# Editing a minibinder against a DUF4406 domain-containing protein

The target is a protein containing DUF4406, a domain of unknown function, and the sequence shown may be just one domain of it. The binder is a 66-residue miniprotein.

Target sequence: MATVKHNCTYVSGPMSGLEDFNHPAFNAKAAELRAAGEEVINPAEFDAEIGPDQSWDTYLRRDLILLAQHCNKIVLLPGWQSSIGARLELHVAEQLGMTVVYPTGETVHHRPAGAVKLAQHREVFA

Starting binder: MTFAEFLESDEFPEAIADLPLAEQIEIYLELGRLIREAARAGSANEEEQVERFLADLEERRRRARQ

Computed backbone of the complex, before any changes:
Amino acid sequence: MATVKHNCTYVSGPMSGLEDFNHPAFNAKAAELRAAGEEVINPAEFDAEIGPDQSWDTYLRRDLILLAQHCNKIVLLPGWQSSIGARLELHVAEQLGMTVVYPTGETVHHRPAGAVKLAQHREVFA
Amino acid sequence: MTFAEFLESDEFPEAIADLPLAEQIEIYLELGRLIREAARAGSANEEEQVERFLADLEERRRRARQ
Repeated sequence: MATVKHNCTYVSGPMSGLEDFNHPAFNAKAAELRAAGEEVINPAEFDAEIGPDQSWDTYLRRDLILLAQHCNKIVLLPGWQSSIGARLELHVAEQLGMTVVYPTGETVHHRPAGAVKLAQHREVFA
Repeated sequence: MTFAEFLESDEFPEAIADLPLAEQIEIYLELGRLIREAARAGSANEEEQVERFLADLEERRRRARQ
């Protein structure tokens, strides 16, 4: 059970509220990463919800919890720049010091926002 | 200017950088709702709504600097 490990890779990208047409891209990336041996959180797999009456921000809040609790890496799908959900997920990942992989394959490593100051002992997110 | 244009601009990260992370998340969530509403219902008064949003955001920034 313990959830203090952050060993998962999160798949992030545009999600249409219409048709879920981007689920194939999410699922394909998740399969690729899992075949490479990574443990993956794929939000498209969690969209099997009770119904379509939940607001967009409800799903995003769920996804942010999964990202923050389990992941040390975020992988961005093409089109992420115009997706507010993906941009928020990226922002959180950067603040928490995750590795970011862009659609080009470029990989960027971050430090947690509060980790650079030795005298700072509390979380400072600003 | 539209909410989507603001989100994609260089001004957006600077506008929220001084806020606590939890508040930054709420601003993203609110923008997302506003963008989706504008796309679905048409953008009547969107410019005025954006101006009001930016004014509120600047006030939040001012309080955060204290």

The target's site is mostly helical, spanning Trp56 to Leu64 and Ile84 to Leu96, along with Lys117 and nearby loops. All structures and binding effects here are calculated, not measured. Each design edits the template, the best binder so far, and is compared with it.

## Design 1: Leu21Pro

Problem. The starting binder has no reliable pose, so its contacts are unknown. What does proline do in place of Leu21, in its third helix?

Solution. Predicted affinity is lower, and the pose stays uncertain. Proline may strain the helix or remove useful hydrophobic bulk. The template stands.

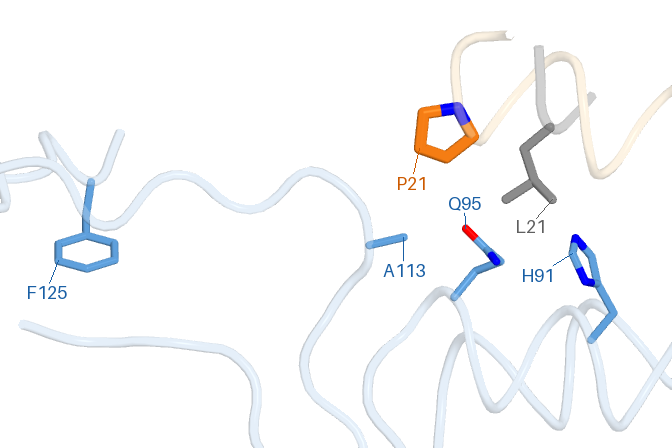
Leu21Pro near target His91, Gln95, Ala113 and Phe125, with the old side chain gray, the new one orange and target residues blue. Only one of the repeated predictions is pictured each time, with dashes for its possible hydrogen bonds; a bond that most other predictions lack is treated as absent in the text.

## Design 2: Leu7Tyr

Problem. Binder Leu7, in the first helix, has no dependable contacts yet. How does tyrosine compare?

Solution. The edit is predicted to be tolerated, with binding about the same, and is not kept. Without a settled pose, little can be inferred.

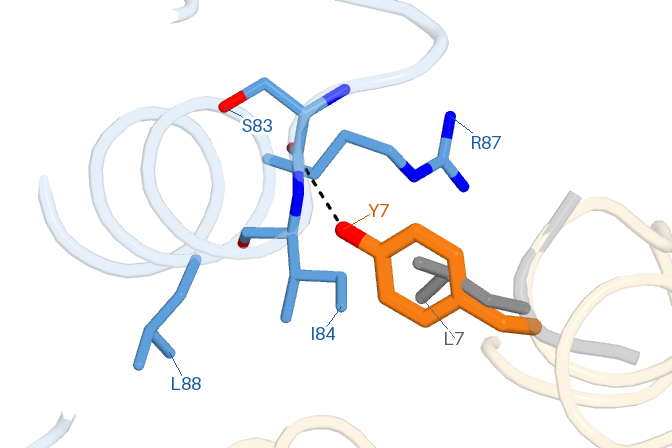
Leu7Tyr near target Ser83, Ile84, Arg87 and Leu88.

## Design 3: Tyr28Phe

Problem. Binder Tyr28, in the third helix, also has no known partners. What follows from removing its hydroxyl?

Solution. Computed binding goes up, and this becomes the template. A credible pose emerges, with Phe28 against target Arg87, Leu88 and His91. The hydroxyl was probably costly to bury there.

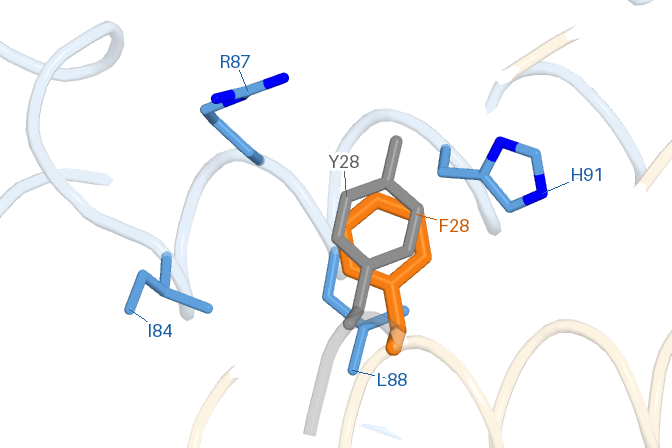
Tyr28Phe near target Ile84, Arg87, Leu88 and His91.

## Design 4: Leu21Val

Problem. Binder Leu21 now rests against target Gln95 and Leu96. What happens with the shorter valine?

Solution. The design is predicted to bind much worse, and its pose becomes uncertain. Like proline, valine probably lacks leucine's reach and suits a helix less well. Leu21 stays.

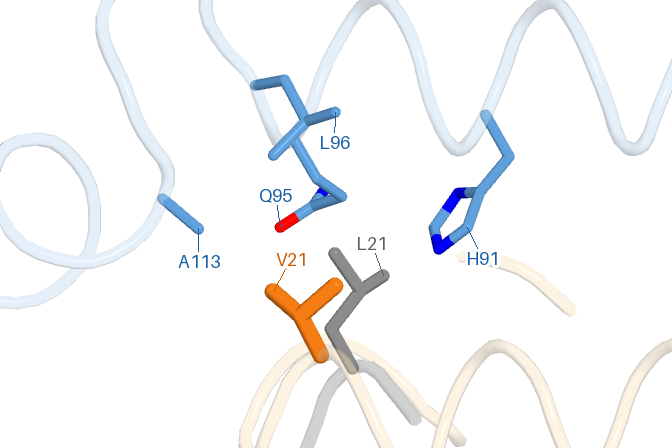
Leu21Val near target His91, Gln95, Leu96 and Ala113.

## Design 5: Leu7Tyr

Problem. With Phe28 present, binder Leu7 touches target Ile84, and its backbone hydrogen-bonds to Arg87. How does tyrosine fare in this setting?

Solution. It is predicted to be advantageous and joins the template. Tyr7 lies against target Ile84 and Arg87 and hydrogen-bonds to the Ile84 backbone, while the earlier backbone bond and Phe28's contact with Arg87 disappear. The ring and hydroxyl seem to pay off only once the binder has a defined seat.

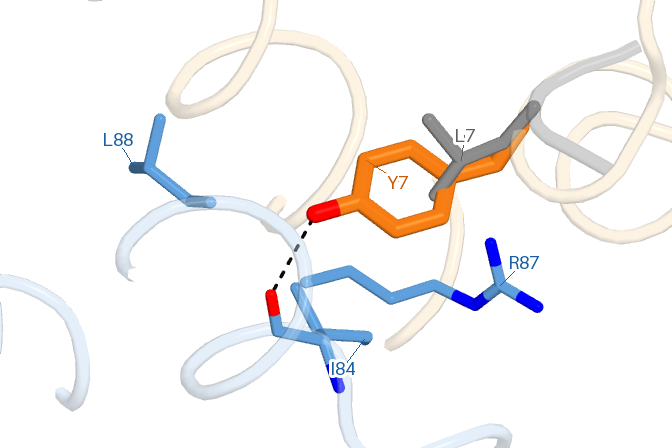
Leu7Tyr near target Ile84, Arg87 and Leu88.

## Design 6: Arg33Ala

Problem. Binder Arg33, in the third helix, leans on target Trp56 and forms a salt bridge with Asp57, but sits near the like-charged Arg61. What is the net effect of alanine?

Solution. Computed binding goes down, so Arg33 stays. Ala33 makes no lasting contact, and binder Leu29 loses touch with target Leu60. Arginine's attractions apparently outweigh the repulsion.

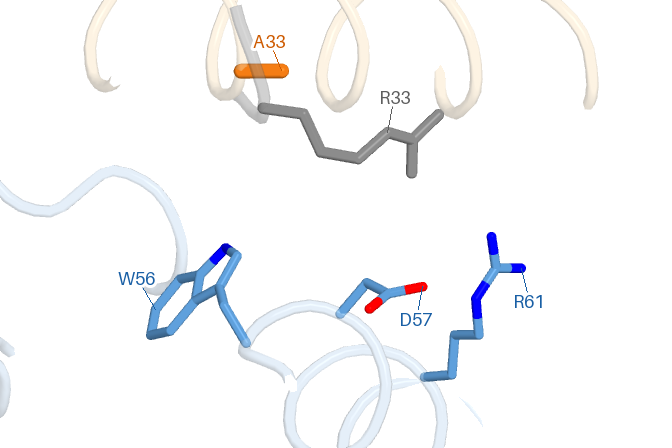
Arg33Ala near target Trp56, Asp57 and Arg61.

## Design 7: Glu8Asp

Problem. Binder Glu8, in the first helix, lies against target Arg87. What does a shorter acid do?

Solution. Predicted affinity is essentially unchanged, and the template keeps Glu8. Asp8 forms a salt bridge with Arg87, which may merely offset the lost packing and aspartate's poorer fit to helices.

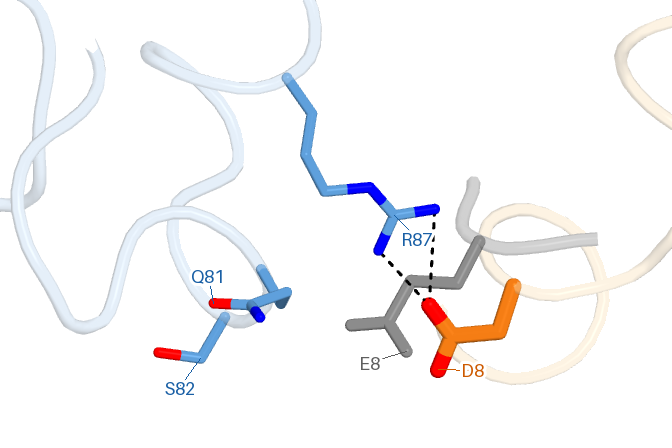
Glu8Asp near target Gln81, Ser82 and Arg87.

## Design 8: Leu29Arg

Problem. Binder Leu29, in the third helix, nestles among target Leu60, Arg61 and Leu88. How does arginine fare there?

Solution. The edit is predicted to be severely damaging and is dropped. No reliable pose remains, probably because it puts a positive charge among leucines and beside another arginine.

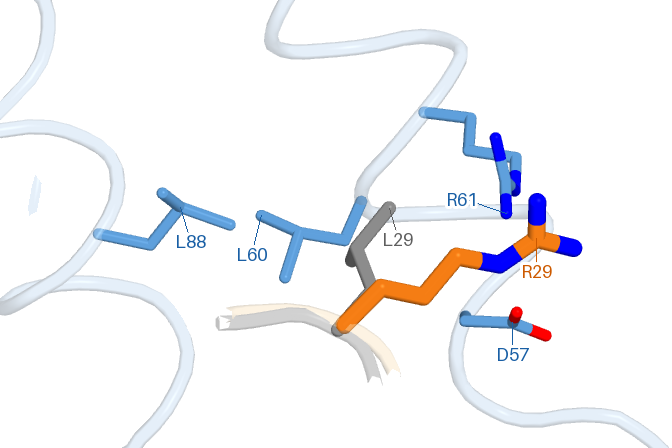
Leu29Arg, laid onto the earlier design's pose, near target Asp57, Leu60, Arg61 and Leu88.

## Design 9: Tyr7Asp

Problem. Binder Tyr7 contacts target Ile84 and Arg87 and hydrogen-bonds to the Ile84 backbone. What happens with an acid near that arginine?

Solution. Predicted affinity is far lower, the pose is lost, and Tyr7 stays. Leucine and tyrosine both offer Ile84 a nonpolar surface, which a small charged group presumably cannot replace.

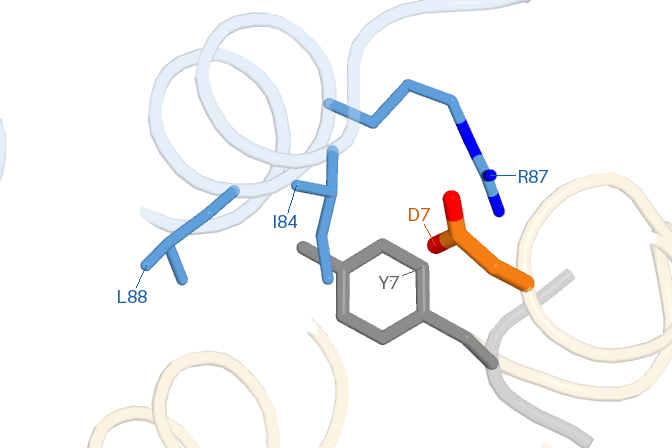
Tyr7Asp near target Ile84, Arg87 and Leu88.

## Design 10: Arg33Val

Problem. Binder Arg33 touches target Trp56 and pairs with Asp57, close to Arg61. How does hydrophobic valine compare?

Solution. This design is predicted to bind worse and is set aside. Val33 touches Trp56 and Asp57 but cannot form a salt bridge. Together with alanine, this suggests that arginine's charge or length matters beyond simple contact.

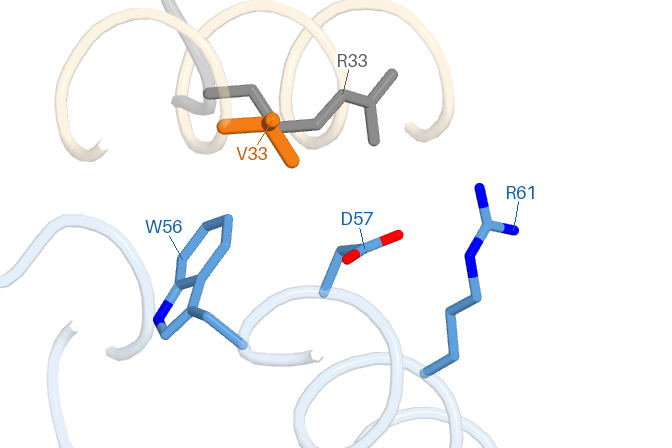
Arg33Val near target Trp56, Asp57 and Arg61.

## Design 11: Arg36Gln

Problem. Binder Arg36, a helical turn beyond Arg33, also rests on target Trp56. What does neutral glutamine change?

Solution. Computed binding holds about level, and the template is unchanged. Gln36 still meets Trp56, so this contact seems not to need a charge.

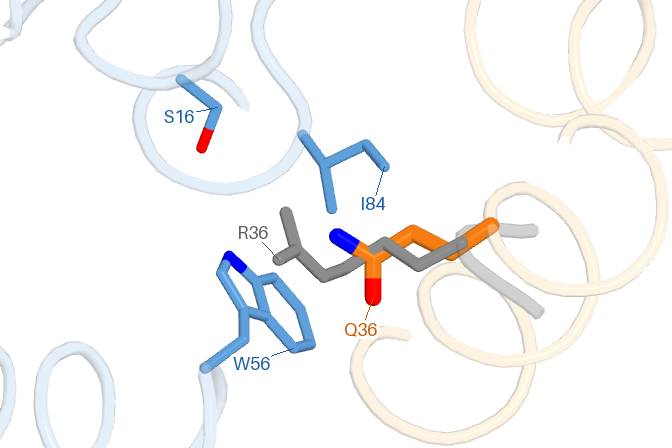
Arg36Gln near target Ser16, Trp56 and Ile84.

## Design 12: Ile25Thr

Problem. Binder Ile25, in the third helix, sits against target Val92. What is the effect of threonine, which is similarly branched?

Solution. Computed binding goes down sharply and the pose becomes unreliable, so Ile25 stays. Threonine is smaller and polar, probably a poor match for valine's hydrocarbon surface.

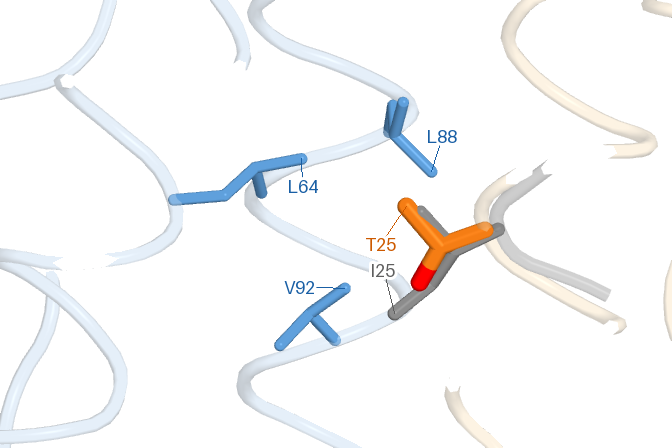
Ile25Thr near target Leu64, Leu88 and Val92.

## Design 13: Glu26Met

Problem. Binder Glu26, in the third helix, forms a salt bridge with target Arg61. How does uncharged methionine fare?

Solution. It is predicted to be highly damaging, leaves no dependable pose, and is discarded. Arg61 likely needs an acidic partner, especially with binder Arg33 nearby.

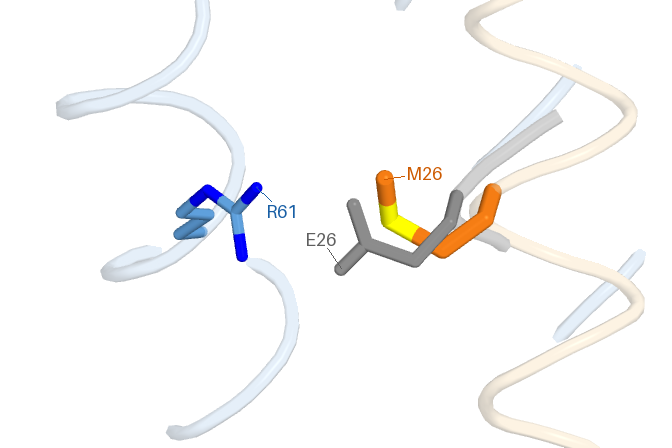
Glu26Met near target Arg61.

## Design 14: Phe28Leu

Problem. Binder Phe28 presses against target Leu88 and His91. What happens with leucine, another hydrophobic residue?

Solution. Predicted affinity is much lower, with no settled pose, so Phe28 stays. Given the tyrosine result, this spot appears to want a flat aromatic ring without a polar tip.

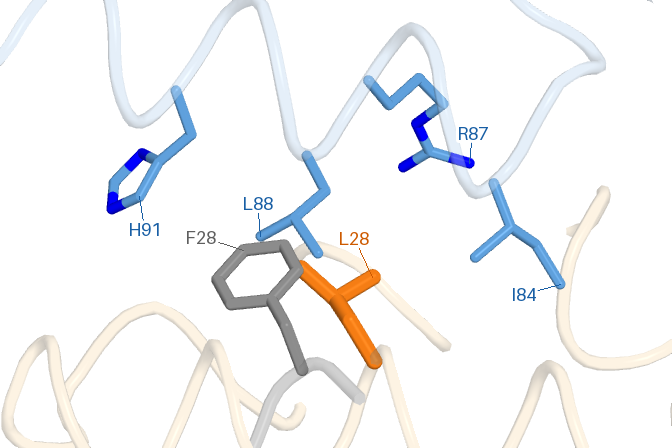
Phe28Leu near target Ile84, Arg87, Leu88 and His91.

## Design 15: Leu19Phe

Problem. Binder Leu19 lies in the loop before the third helix and has no persistent target contact. What does phenylalanine do here?

Solution. The design is predicted to bind far better and becomes the template. Phe19 only grazes target Lys117, while binder Arg36 gains contact with Ile84. These small changes do not explain so large a gain, though the ring might steady the binder's own fold.

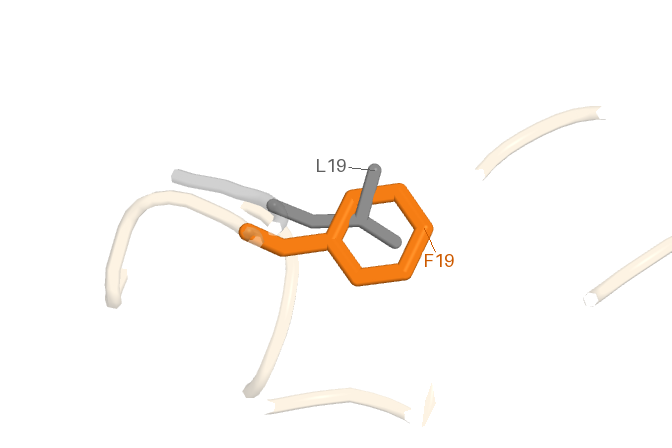
Leu19Phe, with no target residue close enough to be drawn.

## Design 16: Arg33Ala

Problem. With Phe19 present, binder Arg33 still meets target Trp56 and pairs with Asp57, near Arg61. How does alanine fare on this template?

Solution. Computed binding goes down steeply, and Arg33 is retained. Ala33 again has no stable partner, so the loss of the salt bridge and the Trp56 contact is the likely cause.

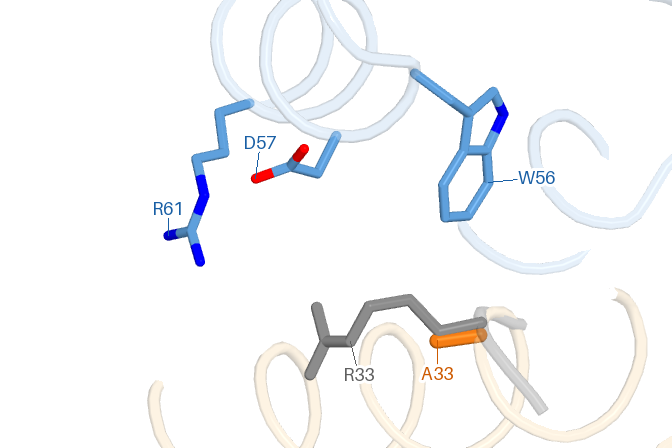
Arg33Ala near target Trp56, Asp57 and Arg61.

## The resulting binder

The best design overall is design 15, carrying Leu7Tyr/Leu19Phe/Tyr28Phe. It is predicted to bind far better than the starting binder, and its interface is modelled with confidence.

Final binder: MTFAEFYESDEFPEAIADFPLAEQIEIFLELGRLIREAARAGSANEEEQVERFLADLEERRRRARQ

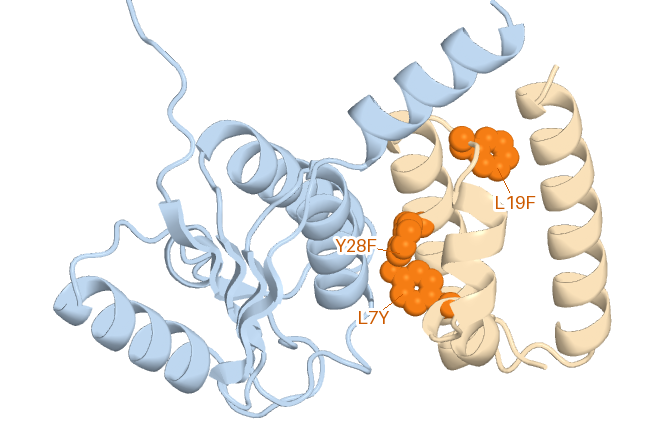
The final complex, with the target pale blue, the binder pale orange and side chains that differ from the start as orange spheres.

## What this target wants

The predictions favor a hydrophobic face on the binder's third helix: Leu21 against target Gln95 and Leu96, Ile25 against Val92, Phe28 against Leu88 and His91, and Leu29 against Leu60, Arg61 and Leu88. Complementary charges flank it, with binder Glu26 pairing with target Arg61 and binder Arg33 with Asp57 beside Trp56.

Outside that helix, the predictions favor tyrosine at binder position 7, covering target Ile84 and Arg87, and phenylalanine at loop position 19, for reasons that remain unclear. Binder position 8 accepts either acid, and position 36 accepts arginine or glutamine. Binder Ala17, Gln24 and Ile35 contact target Lys117, His91 and Ile84, respectively, but are untested.

The predictions disfavor shrinking the binder's hydrophobic residues at 21, 25 and 28, adding a hydroxyl at 28, placing aspartate at 7 or arginine at 29, and replacing Glu26 or Arg33 with nonpolar side chains.